Q: The target is a putative acetyltransferase from Alphaproteobacteria, with this sequence: MDALTIGPADPLDTRLDLLFARHTEFCHADTPPESIHMMDRAALRAPGITFLAAFAGLRAIGMGAVKDLGAGLAELKSMHVLQEARGGGAARQLLAALIDTARQMGAATLALETGAQPSFAPARAFYRRNGFCDCPPFGSYGHDPMSAFMRRDLSGA

The starting design is an 86-residue minibinder: NEESEKEIEELREFVLRILDKLKGLPEMKKFELRVNEKNKVFSILFENGVIIVRKNKDGSITAYAFAGFSKEAIEKLKKLGVKSKQ

The predicted pose of the binder on its target:
Amino acid sequence: MDALTIGPADPLDTRLDLLFARHTEFCHADTPPESIHMMDRAALRAPGITFLAAFAGLRAIGMGAVKDLGAGLAELKSMHVLQEARGGGAARQLLAALIDTARQMGAATLALETGAQPSFAPARAFYRRNGFCDCPPFGSYGHDPMSAFMRRDLSGA
Amino acid sequence: NEESEKEIEELREFVLRILDKLKGLPEMKKFELRVNEKNKVFSILFENGVIIVRKNKDGSITAYAFAGFSKEAIEKLKKLGVKSKQ
């Protein structure tokens, strides 16, 4: 497997098209439209957002973003790793880089919203293994039966 | 059941019209179809993009094209009422 490189990237770089397409399909296939909280691709360029991509050689295999919400809180957005690239540690390394990004922004807490339905159980389990715990809705989120909210204290490693 | 099967067939027919409209374009070199029958969603998975076709609770069909489609593909999709996102 080619060496994994993780770092800042332009969300509109066309090398990322596959990642956005697969993330979009995953979110839309099993979630009612009113419950989808996905950011538009171009909006990931906004100030206060740092977008990372993971490359295996020249191939983009993962992505994610951290959005500063202020008051010591950051939100993990748009995290996705291609199915064919899973199981090799890329998701964990990408998450570690996203956590470091949140710390560099000055966040004390990193939070996320993900699906509550069975198709999202592997994602929820992944975040739990990496120190995230269930939490109430945060930021501008309200309660949604299709949403699970999770957070991690960033004071520890 | 018979009504659910009719709805899925209606979606399949719309998906086939999409594929026919895009015939000959580079996007059509490689694609895969996926269906979630419970949620009445078809996904057309292209190498660098996806089209999501859904039957809504109110009975309408909505279709969105996401990611890496050429301007020509987007223009053809608009003629079928497929909306584009990036």

Where on the target does it sit?

A: Its strands lie across the target helix carrying D17, A21, T24, E25, H28 and A29, and reach the adjoining stretch from D30 to P33. All structures and binding effects here are computed by assessing modelled interfaces, not measured.

Q: What does V50W+R54N do?

A: It is predicted to impair binding. Binder V50 rests on target A21, T24 and E25, while binder R54 hydrogen-bonds to the target backbone at H28 and T31. The mutant cannot be placed reliably, so crowding by tryptophan and asparagine's shorter reach are only possible causes.

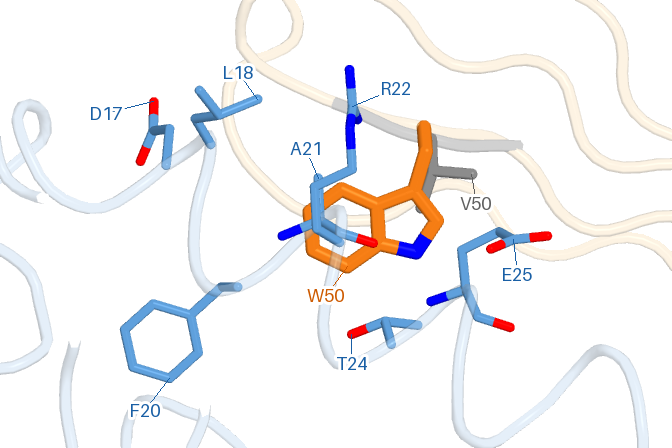
V50W overlaid on the earlier pose, with the old side chain gray, the new one orange and target residues, including A21, T24 and E25, blue. Here and below, any dashes link polar atoms that lie close in one sampled model; the text follows the consensus of the predictions, so the two can differ.

Q: How about N39R?

A: Predicted binding is about the same. In this binder loop, asparagine hydrogen-bonds to target D30, whereas arginine forms a salt bridge and bonds to its backbone. The pose shifts and some packing on target T24 and H28 disappears, perhaps cancelling the gain.

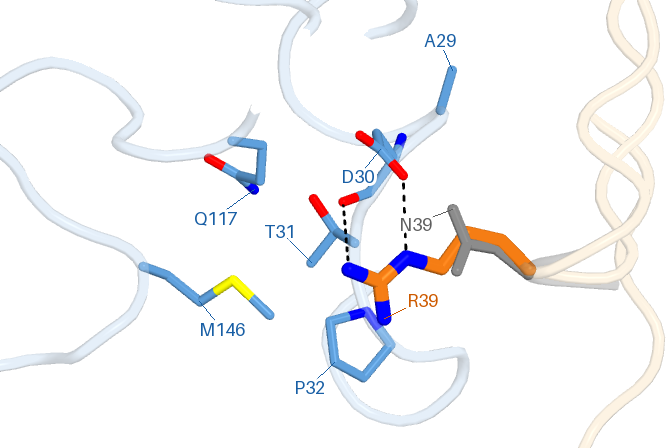
N39R beside target D30 and P32.

Q: And N48T+G49W?

A: The modelled interface is comparable. Threonine keeps asparagine's contact with target D17, and tryptophan, like glycine, only grazes target A21, so its bulk apparently goes unused.

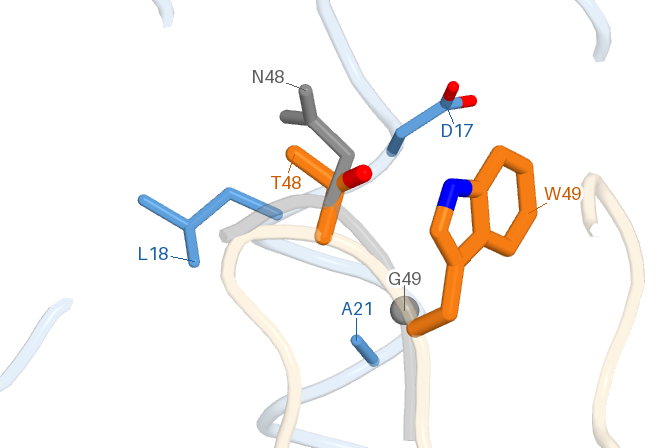
N48T+G49W near target D17, L18 and A21.

Q: What happens with R54Y?

A: It is predicted to bind about as well. Tyrosine still lies against target P33 but lacks arginine's bonds to the target backbone. New packing elsewhere along the helix may compensate.

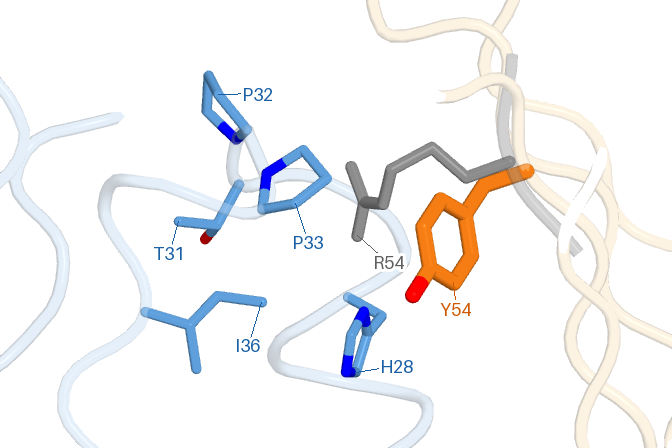
R54Y with target H28, T31 and P33.

Q: And V41M?

A: Predicted binding hardly changes. The longer methionine settles against target H28 and A29, which valine only skims. However, the pose moves and binder N39, V50 and I52 lose contacts, suggesting an even trade. The starting design remains the current lead.

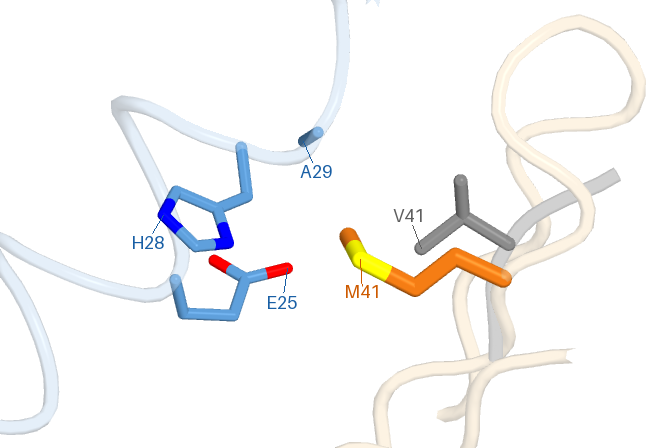
V41M near target E25, H28 and A29.

Q: What about F66Y?

A: It is predicted to bind far more tightly and becomes the current lead. On the binder's fourth strand, phenylalanine leans against target T24 and H28. Tyrosine keeps the T24 contact and hydrogen-bonds to H28, so its added hydroxyl plausibly suits this partly polar patch.

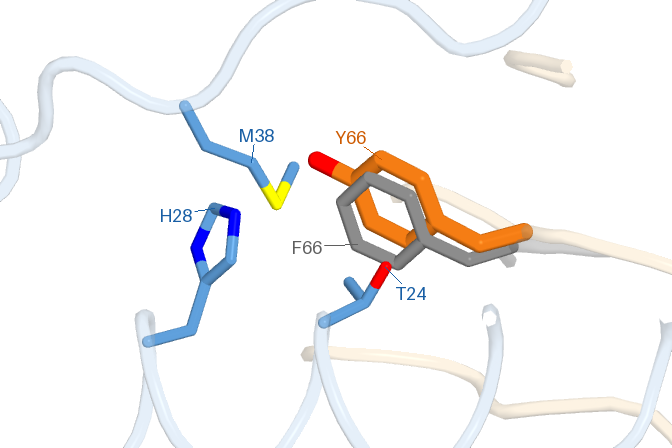
F66Y beside target T24, H28 and M38.

Q: With Y66 in place, what does V41Q+A67V do?

A: It is predicted to diminish binding. Glutamine turns a glancing contact with target H28 into packing and a backbone hydrogen bond, and valine adds target F20 to alanine's neighbours, D17 and A21. But binder N36 and N39 lose their bonds to target D30, which may outweigh those gains.

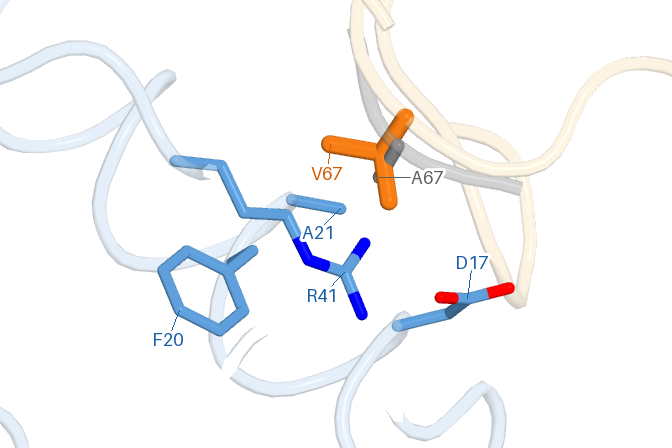
A67V with target D17, F20 and A21.

Q: And I52L+A67T?

A: The modelled interface deteriorates sharply. Leucine touches target E25 and H28 as isoleucine does, and threonine adds hydrogen bonds to target D17 and R41. The cost may lie elsewhere, since binder N39 and Y66 lose their bonds to target D30 and H28, respectively.

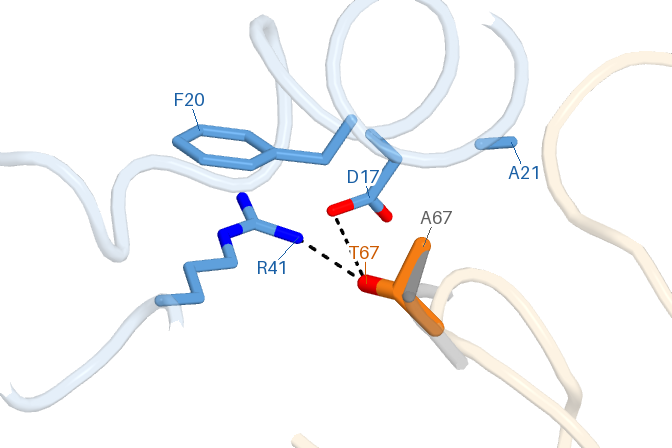
A67T near target D17, A21 and R41.

Q: How does N48D+A67K fare?

A: It is predicted to bind much worse. Binder N48 and A67 both touch target D17. Aspartate might repel that acid, and lysine might not fit alanine's space, but there is no dependable pose to check either idea.

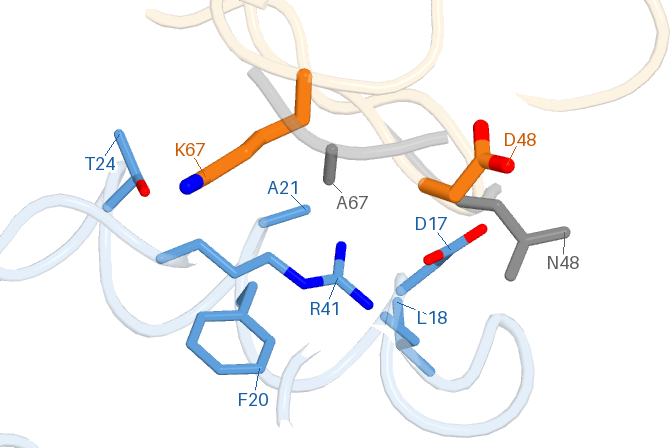
N48D+A67K with target D17, A21 and R41.

Q: What about I52K+R54W?

A: It is predicted to impair binding severely. Binder I52 sits against target E25 and H28, and binder R54 bonds to the H28 backbone. Burying a charge or losing that bond could be costly, though the mutant's placement is uncertain.

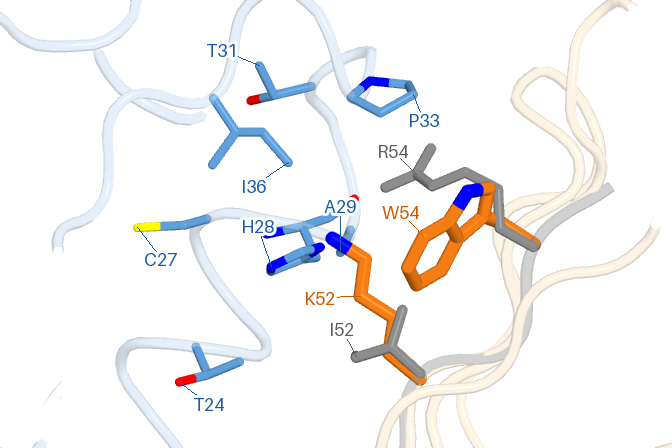
I52K+R54W overlaid on the earlier pose, near target H28 and P33.

Q: And K55F+Y66F?

A: It is predicted to bind far more weakly. Binder position 55 has no lasting target contact with either side chain. Restoring phenylalanine at 66 removes the hydrogen bond to target H28, the likelier cause given the effect of F66Y alone.

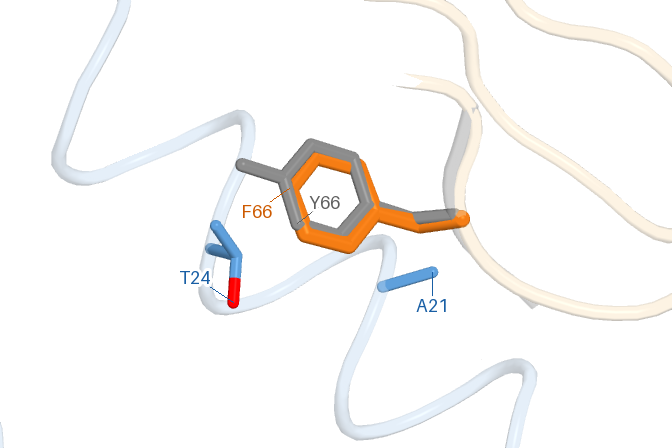
Y66F near target A21 and T24, with the old binder overlaid on the new pose.

Q: What does P26K+Y66F give?

A: Again, predicted binding falls steeply. Neither proline nor lysine at binder position 26 engages the target consistently. The bond to target H28 disappears, and binder N48, V50 and I52 lose packing, pointing once more to the missing hydroxyl.

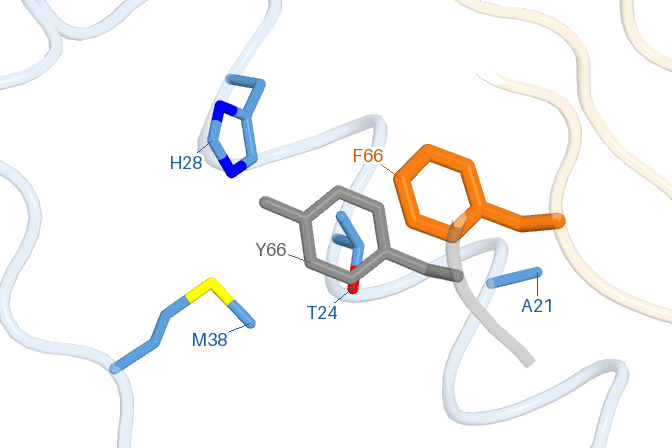
Y66F with target A21, T24 and H28.

Q: And S4D?

A: Predicted binding is essentially unchanged. This position in the binder's first helix makes no stable target contact before or after the swap.

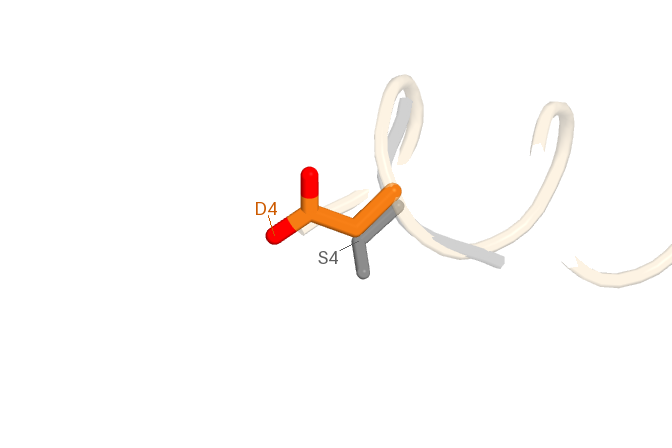
S4D, with no target residue close enough to draw.

Q: How about V50Q?

A: It is predicted to diminish binding greatly. Valine nestles among target A21, T24 and E25, where a longer, polar side chain probably fits poorly, although no reliable pose shows this. The current lead still carries only F66Y.

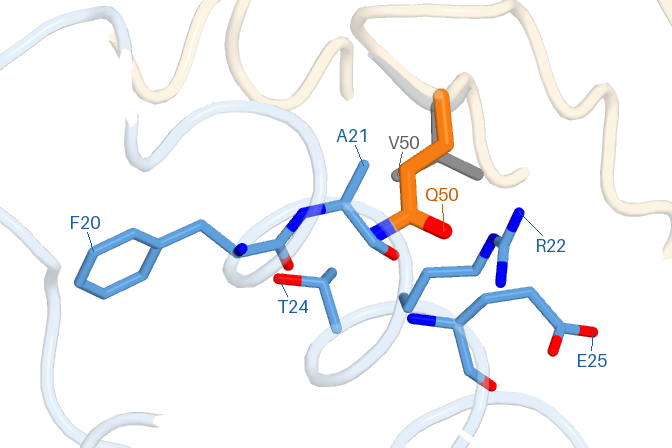
V50Q overlaid on the earlier pose, near target A21, T24 and E25.

Q: What happens with K21E+N39R?

A: It is predicted to boost binding greatly and becomes the current lead. Arginine replaces asparagine's hydrogen bond to target D30 with a salt bridge, a backbone bond and packing against D30 and P32. Binder position 21 has no persistent target contact either way. N39R alone is neutral in the starting design, but here no packing is lost. Perhaps Y66 steadies the pose, or the K21E charge reversal helps indirectly; neither swap can take sole credit.

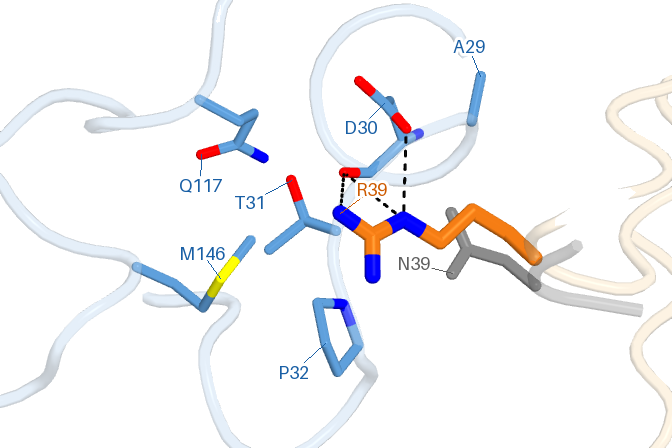
N39R beside target D30, T31 and P32.

Q: From there, what does R54K do?

A: It is predicted to bind much more weakly. Arginine bonds to the backbone of target H28 and touches P33. Lysine still engages H28 but loses the backbone bond and P33, suggesting that reach and shape matter beyond positive charge.

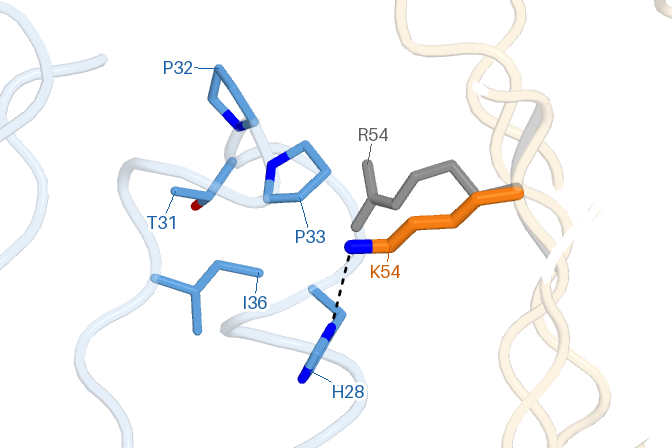
R54K with target H28, T31 and P33.

Q: And N36K+R39H?

A: The modelled interface deteriorates markedly. Lysine merely touches target A29, giving up asparagine's hydrogen bonds to A29 and D30. Histidine still bonds to target D30 but lacks arginine's salt bridge and P32 contact. Either swap, or both, could be responsible.

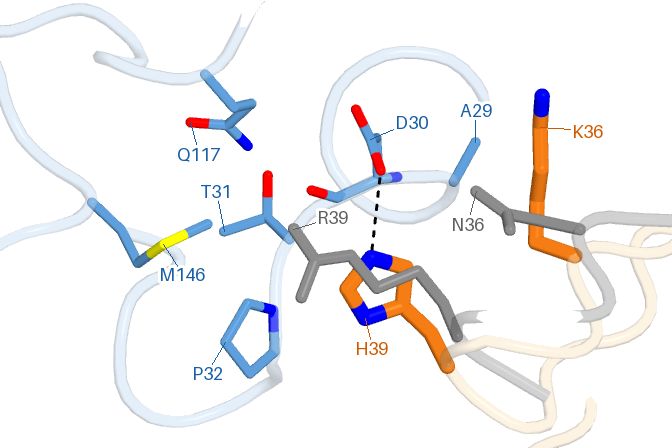
N36K+R39H near target A29, D30 and P32.

Q: What about R39L?

A: It is predicted to bind worse. Leucine lies along target D30, T31 and P32 but cannot supply arginine's polar bonds, and binder K57 loses its salt bridge to target E34. Packing alone seems a poor substitute at this acidic loop.

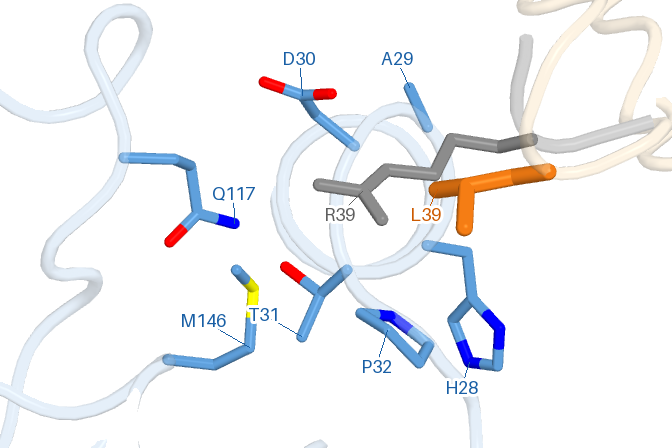
R39L beside target D30, T31 and P32.

Q: Which design is best overall?

A: The one carrying K21E+N39R+F66Y, which has a confidently modelled interface and is predicted to bind far better than the start. Its sequence is: NEESEKEIEELREFVLRILDELKGLPEMKKFELRVNEKRKVFSILFENGVIIVRKNKDGSITAYAYAGFSKEAIEKLKKLGVKSKQ

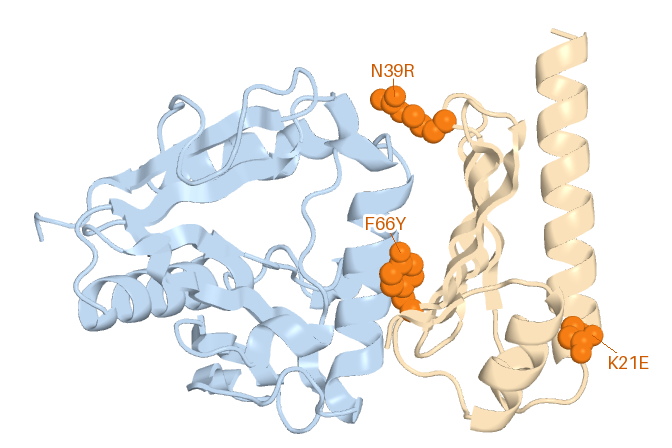
The final complex, with the target pale blue, the binder pale orange and the K21E+N39R+F66Y side chains as orange spheres.

Q: What does this target want from a binder?

A: The predictions favor compact hydrophobic side chains against the target helix, with polar partners around them. Binder V50 and I52 cover target A21, T24, E25 and H28, while binder R34 and S43 pair with E25. Tyrosine at binder position 66 is the clearest single gain, although in the final model it shows packing on target T24 without a clear H28 hydrogen bond.

At the target's D30 loop, the predictions favor a hydrogen-bonding N36 and a salt-bridging R39 on the binder, the latter in the company of Y66 and E21. Binder position 54 appears to need to reach target P33, as arginine does and as tyrosine does in the starting design.

They argue against glutamine at binder position 50, lysine at 54, leucine at 39 and removing the hydroxyl at 66. Replacing I52 or enlarging A67 also looks risky, though that evidence comes only from paired swaps. In these models, a new contact tends not to pay when it costs existing ones.